A binder for this site on chorismate mutase from Hyphomicrobiales had to satisfy a surface made largely of loops, where exposed backbone groups and charged side chains lay beside a patch of nonpolar residues. Covering such a surface strips water from its polar groups, and that cost must be repaid with well-placed hydrogen bonds and salt bridges. All structures and outcomes described here were computed rather than measured, and remain plausible but unverified predictions.

The target sequence was: MADTPPNPQRLTELRAKIDAIDESMHGLLMQRAGVIDELIRIKGADRARGAAFRPGREAQMMQVLAERHRGSVPLSMIVHVWREIISTFTFMQAPYRVHLAKGDAPGTMRDMVRYQFGFTVEIVAHEDAPSAMAAAGGEANALAVVPLDGAGIWWNGLEAGKGLSVMARLPIAEVPFATVDAFVLAPPLSDPVPFDLRLYTGIVDRPGALEGWRGGHVIAPGGGDDRTLIAIPSGGSAPSGLLDIRAAGGYFAPATSTDTKR

The starting design, an 89-residue minibinder, was: SKLPESIFKLAKENGIDLLSNEKEAVIDLPAGLISEPVRSLEEFKKVMLKGEDSPEVKKLKKVVLEIVEELDEKGFKFTVYSSAPPPDV

Predicted starting complex, target first:
């Protein structure tokens, strides 16, 4: 016989607490925007302008969220909220667009880009990776997002420091819709990034050239004139059978993974 | 054929990313030191002769030169680049 109905005044009190929390959250976001406004003024006074992408800082923020996270709210929702905040305030500092290669799962690719970049940033869709990369390379501060397994060997032309290179691998969190590996390609960054995994390409000129190599792993095999794409963790080494090695950027391990080697 | 561990330690202590195998190496320099990839000791020395460096940059250039000299002496094919080159090419 515990059939006492909920106290109506208790429900009113809980709603008032929620309203106060919501007001506080909104106030903190406006305060954060004020800090970004000041950064924009300072950068304008120095006349230095460039891409405002800070993938190392972003990964650190996601790691802190994952370590602090508790309770019943899905971590993937918290990660997305922070992605919306980060991407919007990065856009305010230096406007940019995302050139998306559709691949075999165009809806999934679009969902992955919106999860990462939010809804302030414009997406321009392209049929394939070479088209998305060409458009991004011809536009200031633009990004390309390409699927790993799409048409074209998109990593063949990458040379870090001269054009587009990888700055992220998607998804950055475990989410049910993210059934495709994708890579974010960016123009040269303002600062070096201590990626969890650094990417390189090179020529493999014989079968089995990478057998026994344990200093990293193959992302995508090459062959003939097509380059092999490899990932190297900190302290790793290049395989003996890889020739004409070129740096291609890097990425951070997903925020919800405790195994950073994947 | 292998680089001494002291070279890898030197690179790490100075924020220089050094990847190698037995034949090749790739070096990512801190921001602003180099605008184009460089593939020989002679070319690297020419780039490093630009004369208006802070004391911190001079020290860093000496460290990188030591690494590149070791690579050249051991006959490595190498590339020195920056993932964060100067904004004006």
């Amino acid at each position: 016989m515990a059939d006492t109905p909920p106290n109506p005044q208790r429900l009113t009190e809980l709603r008032a607490k929620i309203d106060a929390i919501d007001e506080s959250m909104h106030g903190l976001l406006m305060q954060r925007a004020g800090v970004i406004d000041e950064l924009i003024r300072i950068k304008g006074a120095d006349r230095a302008r460039g891409a405002a992408f800070r993938p190392g800082r972003e990964a650190q923020m996601m790691q802190v969220l994952a370590e602090r996270h508790r309770g019943s709210v899905p971590l993937s929702m918290i990660v997305h909220v922070w992605r919306e905040i980060i991407s919007t305030f990065t856009f305010m500092q230096a406007p940019y667009r995302v050139h998306l290669a559709k691949g075999d799962a165009p809806g999934t690719m679009r969902d992955m880009v919106r999860y990462q970049f939010g809804f302030t940033v414009e997406i321009v869709a392209h049929e394939d990776a070479p088209s998305a990369m060409a458009a991004a390379g011809g536009e200031a501060n633009a990004l390309a997002v390409v699927p790993l397994d799409g048409a074209g060997i998109w990593w063949n032309g990458l040379e870090a420091g001269k054009g587009l290179s990888v700055m992220a691998r998607l998804p950055i969190a475990e989410v049910p819709f993210a059934t495709v590996d994708a890579f974010v390609l960016a123009p040269p960054l303002s600062d070096p990034v201590p990626f969890d995994l650094r990417l390189y390409t090179g020529i493999v000129d014989r079968p089995g050239a990478l057998e026994g190599w344990r200093g990293g792993h193959v992302i995508a095999p090459g062959g003939g004139d097509d380059r092999t794409l490899i990932a190297i963790p900190s302290g790793g080494s290049a395989p003996s059978g890889l020739l004409d090695i070129r740096a291609a950027g890097g990425y951070f391990a997903p925020a919800t993974s405790t195994d950073t080697k994947r | 054929s292998k680089l001494p561990e002291s070279i890898f330690k030197l690179a790490k202590e100075n924020g220089i990313d050094l990847l190698s195998n037995e034949k090749e190496a790739v070096i990512d320099l801190p921001a602003g030191l180099i605008s184009e990839p460089v593939r020989s000791l002679e070319e690297f020395k020419k780039v490093m002769l630009k004369g208006e460096d802070s004391p911190e940059v001079k020290k860093l250039k000496k460290v990188v030169l030591e690494i590149v000299e070791e690579l050249d002496e051991k006959g490595f094919k190498f590339t020195v680049y920056s993932s964060a080159p100067p904004p004006d090419v």

In the starting complex, binder Leu19 and Val26 covered the patch formed by target Tyr200, Ile232 and Ile245. Around them, binder Asp17 and Asp28 paired with target Arg198, binder Arg39 with target Glu159, and binder Lys77 with target Asp244. Each step applied edits to the best design so far, termed the parent.

The first step made the edits E24F and S83L, and the predicted outcome for binding was a decline. Binder Glu24 had hydrogen-bonded to the backbone of target Asp244 and Ile245. Phenylalanine lay against the same loop but could not form those bonds, and the salt bridge from binder Lys77 also disappeared. These losses plausibly outweighed the closer contact of binder Leu83 with target Pro192, and the parent was kept.

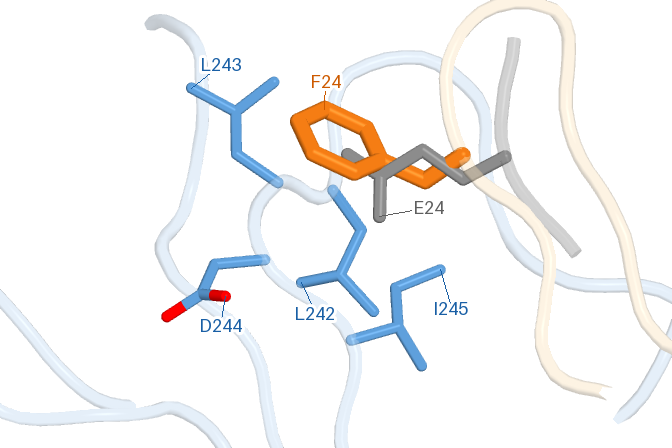
E24F beside target Leu243, Asp244 and Ile245, with the old side chain in gray, the new one in orange and target residues in blue. Throughout, dashed lines are the polar contacts of just the one model drawn; a bond that most other predictions lack is treated as absent in the text.

The E24K and R39W variant looked, in the model, like a far worse binder than the parent. It could not be placed reliably on the target, so only the old contacts offered an explanation. Lysine cannot accept hydrogen bonds from backbone amides as glutamate does, and tryptophan lacks the charge with which binder Arg39 had engaged target Glu159.

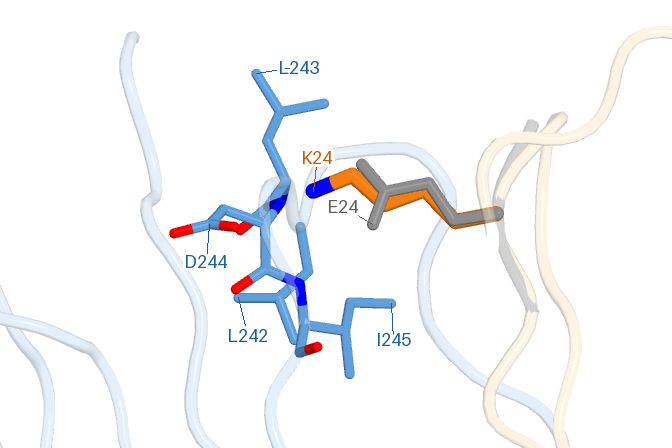
E24K, laid onto the parent's pose, beside target Leu242 to Ile245.

E22Q with S83N gave no appreciable change in predicted binding, and neither edit was carried forward from this step. Binder Gln22 gave up the contact with target Ser240, while binder Asn83 settled against target Pro192. Elsewhere, binder Asp28 exchanged its salt bridge to target Arg198 for a hydrogen bond to Tyr200, so gains and losses may have cancelled.

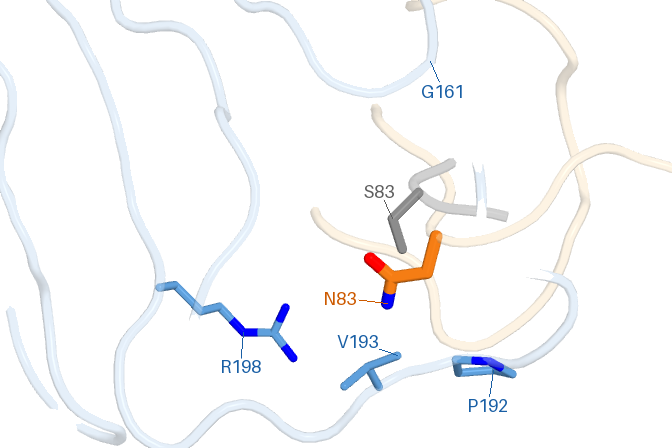
S83N with target Gly161, Pro192, Val193 and Arg198.

The computed change in binding for D17Q with E24R was a large decrease, and no dependable complex emerged. Binder Asp17 had linked target Arg198 and Tyr200 through a salt bridge and a hydrogen bond, and neutral glutamine could at best preserve the latter. Arginine at position 24 put a donor where the target backbone had met an acceptor. Either edit could have been responsible.

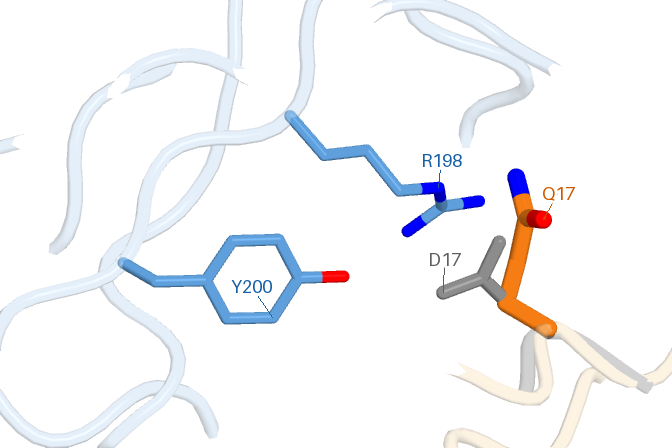
D17Q, superimposed on the parent's pose, with target Arg198 and Tyr200.

For L19E with E22M, predicted binding to the target was much lower, and the binder's placement became uncertain. Binder Leu19 had nestled among target Tyr200, Ile232, Ser237 and Ala238, where a carboxylate would be costly to bury. This seemed a likelier cause than the edit to binder Glu22, whose contact with target Ser240 had been lost earlier without evident harm.

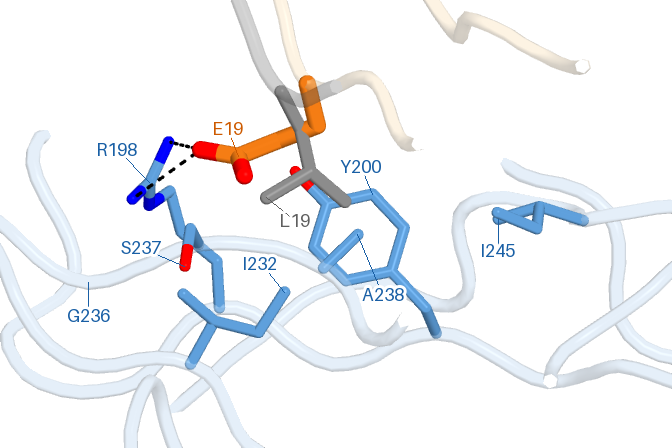
L19E among target Tyr200, Ile232, Ser237 and Ala238.

Within the binder, the E24K and E36R edits sharply decreased modelled affinity, leaving no well-defined complex. Binder Glu36 had only grazed target Lys162, although arginine there could have introduced repulsion. The recurrence of a large loss with Lys24, now with a different companion edit, pointed toward the bonds that Glu24 had made to the target backbone.

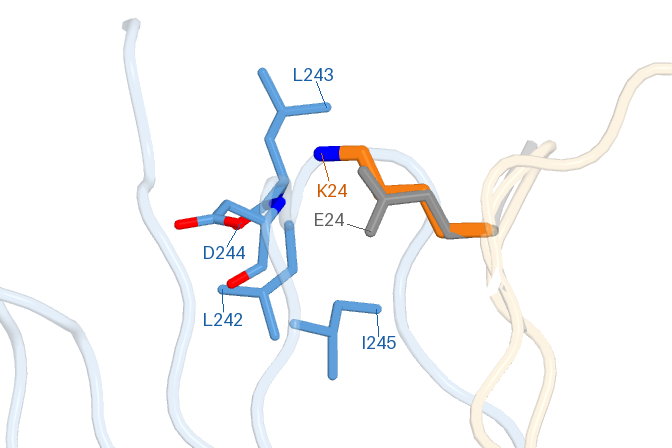
E24K, placed on the parent's pose, next to target Leu243, Asp244 and Ile245.

The next step introduced E24D and A84G, and the expected outcome for binding was essentially no change. Although shorter, binder Asp24 still reached the backbone of target Asp244 and Ile245, which suggested that an acceptor mattered more than chain length. Binder Gly84 lost the close fit of alanine against target Asp191 and Pro192 at little apparent net cost. The parent was retained.

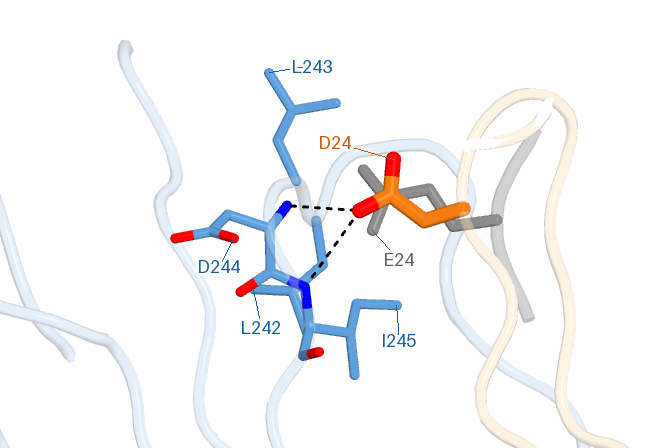
E24D alongside target Leu242 to Ile245.

The E24L and P30F variant was predicted to be a far poorer binder than the parent, with no trustworthy binding geometry. Leucine, like phenylalanine, offered the target backbone no polar side-chain partner. Binder Pro30 had scarcely met target Pro192, but replacing it with a bulky, less constrained residue may also have disturbed the binder's own loop.

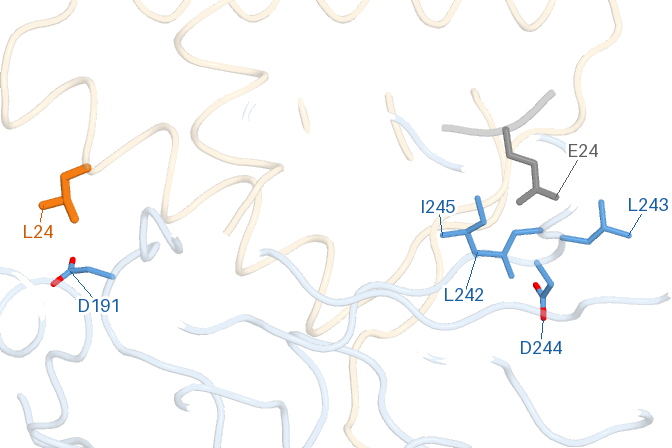
E24L, overlaid on the parent's pose, with target Asp191 and Leu242 to Ile245.

S20A with S82K made a worse binder in the prediction. Binder Ser20 had shared a main-chain hydrogen bond with target Ala238, and its loss with alanine implied a local shift, since the bond needed no side chain. Binder Lys82 found no lasting partner where serine had brushed target Gly161. Binder Tyr81 gained contacts, but binder Glu24 and Pro85 no longer rested against target Ile245 and Pro188, respectively.

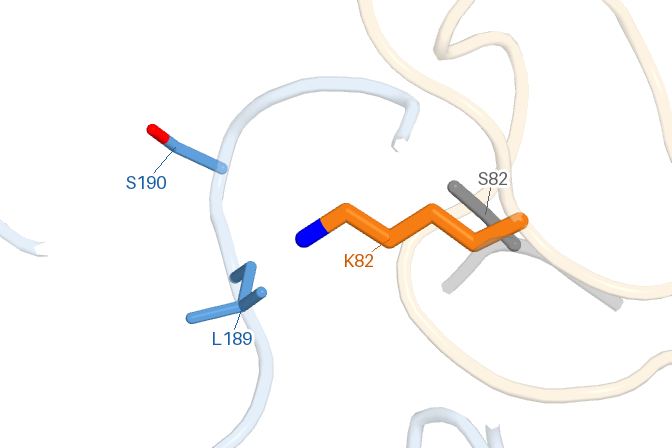
S82K with target Leu189 and Ser190.

The computed change in binding for D28E with P37F was an increase, and this variant replaced the starting design as the parent. Binder Glu28 kept the salt bridge to target Arg198, and binder Phe37 lay against target Glu159 and Lys162, as proline had. Binder Ala84 additionally reached target Ser190. A longer acid may have met the arginine more comfortably, or the ring may have covered more surface, but the nearly unchanged contacts did not settle the matter.

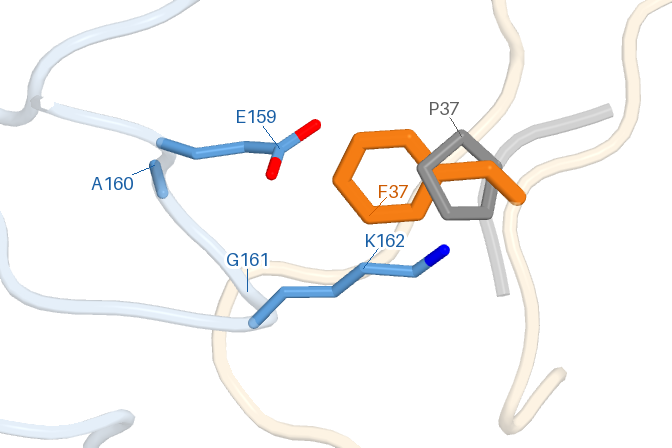
P37F beside target Glu159 to Lys162.

For F37A with A84K, modelled binding was much lower than for the new parent. Binder Ala37 left target Lys162 and only skimmed Glu159. Binder Lys84 kept its contact with target Ser190 but lost Asp191 and Pro192, as though a long side chain could not sit where a methyl group had. Both loops thus lost packing, and the edits were discarded.

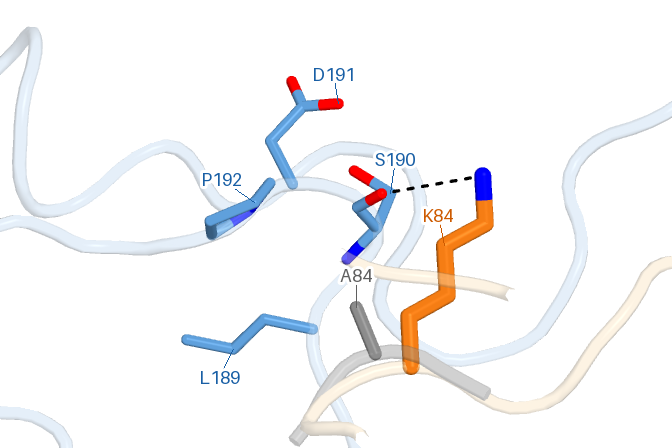
A84K along target Leu189 to Pro192.

The L19F and K77H edits greatly reduced the binder's predicted affinity, and its position on the target could not be established. Phenylalanine preserved the nonpolar character of binder Leu19 but may have been too large for the space by target Tyr200 and Ile232. Histidine, shorter than lysine and mostly uncharged, was unlikely to maintain the salt bridge to target Asp244.

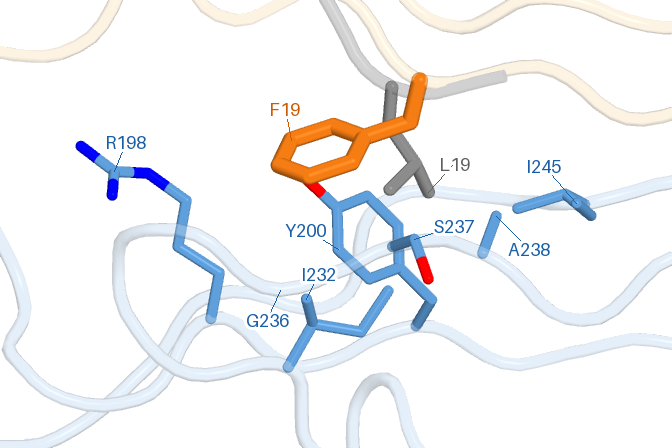
L19F among target Tyr200, Ile232, Ala238 and Ile245.

The binder then received F37P and S83N, and the predicted outcome was an improvement, making this variant the parent. Binder Asn83 retained the main-chain hydrogen bond that serine had made to target Leu189 and added a side-chain bond to the backbone of Val193. The restored binder Pro37 touched target Lys162, while binder Glu28 and Ala84 gained packing against target Arg198 and Leu189, respectively. The aromatic ring was evidently dispensable. Because S83N had brought no gain alongside Gln22 and Asp28, its value probably depended on the rest of the interface.

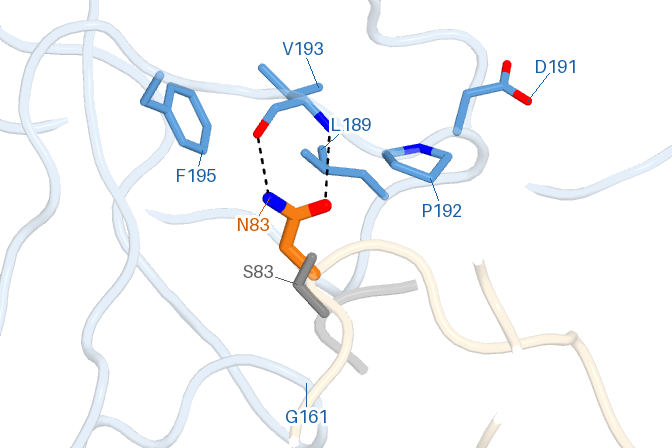
S83N with target Leu189, Asp191, Pro192 and Val193.

The Y81D and N83F variant appeared in the model to bind far less well than the parent, and had no reliable placement. Binder Tyr81 had covered target Ala160 and Ala247, small nonpolar residues poorly suited to a charged aspartate. Phenylalanine at binder position 83 could not reproduce the hydrogen bond to target Val193, so either edit may have contributed.

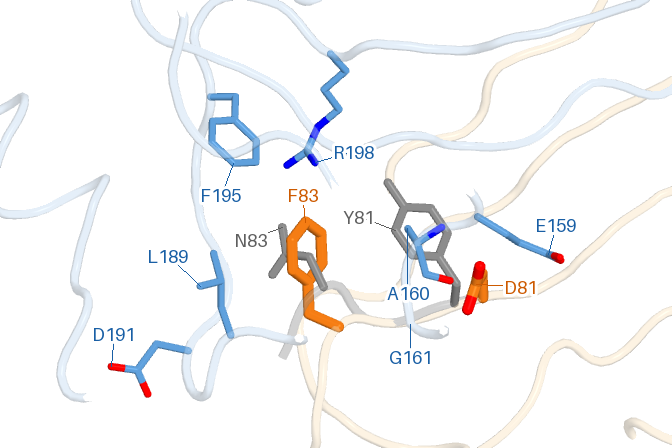
N83F and Y81D with target Glu159, Ala160, Leu189, Asp191 and Phe195.

E24Q with P85T produced no clear change in expected binding, and the parent stood. Binder Gln24 kept the hydrogen bonds to the backbone of target Asp244 and Ile245, indicating that they did not require a negative charge. Binder Thr85 stayed against target Pro188 and added a main-chain bond to Leu189, a gain perhaps offset by hydrogen bonds lost at binder Asp17, Ser20 and Asn21.

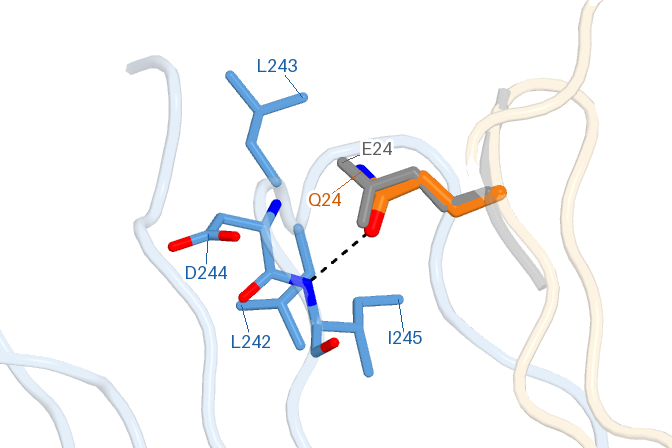
E24Q next to target Leu243, Asp244 and Ile245.

The computed effect of N21H with N83K was a large decrease in binding, with no convincing arrangement of the complex. Both binder asparagines had bonded to the target backbone, Asn21 at Pro239 and Leu242, and Asn83 at Val193. Histidine and lysine can also donate hydrogen bonds, but probably lacked the reach and geometry of the compact amide.

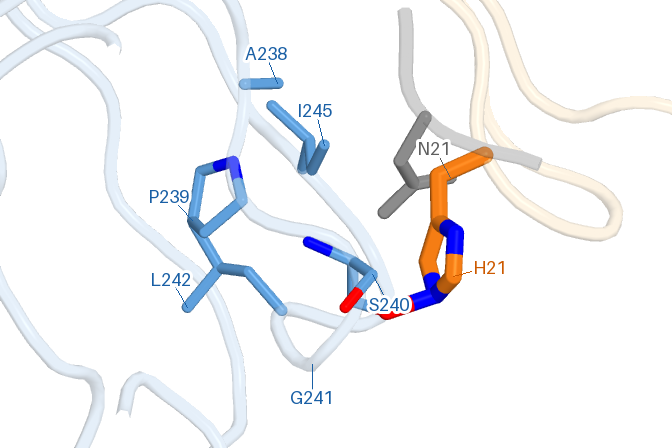
N21H beside target Ala238, Pro239, Ser240 and Leu242.

For V26I with E28Q, predicted binding was lower, and the edits were not retained. Binder Ile26 touched target Tyr200 and Ile245 just as valine had, whereas binder Gln28 lost both the salt bridge and the packing against target Arg198. Hydrogen bonds from binder Asp17 and Ser20 also vanished, as did that from Asn83 to target Val193. Loss of the charge was the more apparent cause, although the added bulk at position 26 could not be excluded.

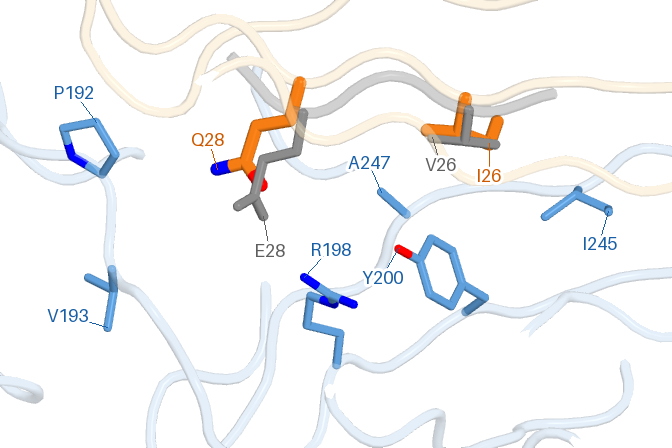
V26I and E28Q with target Pro192, Arg198, Tyr200 and Ile245.

The best design was therefore the one produced by F37P with S83N. With position 37 returned to proline, it differed from the start only by D28E and S83N, yet it was predicted to bind far better, through a confidently modelled interface.

Its sequence was: SKLPESIFKLAKENGIDLLSNEKEAVIELPAGLISEPVRSLEEFKKVMLKGEDSPEVKKLKKVVLEIVEELDEKGFKFTVYSNAPPPDV

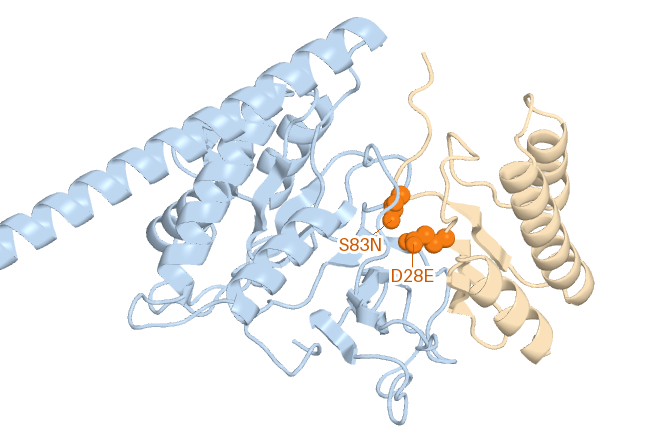
The whole final complex, with the target in pale blue, the binder in pale orange and the side chains changed by D28E and S83N as orange spheres.

Since the edits came in pairs, the preferences of individual positions remained inferences. The predictions favored a compact nonpolar center, with binder Leu19 and Val26 over target Tyr200, Ile232 and Ile245, supported by binder Tyr81 over target Ala160 and Ala247. Around it they favored complementary charges: binder Asp17 and Glu28 facing target Arg198, binder Arg39 facing target Glu159, and binder Lys77 facing target Asp244.

The target's exposed loop backbone was best served by asparagine at binder positions 21 and 83 and by a hydrogen-bond acceptor at position 24, where glutamate, aspartate and glutamine were all tolerated. A small residue suited position 84, and either proline or phenylalanine suited position 37. The predictions weighed against positive or nonpolar side chains at position 24, acids at positions 19 and 81, extra bulk at positions 19, 21 and 84, and removal of the negative charges that met target Arg198.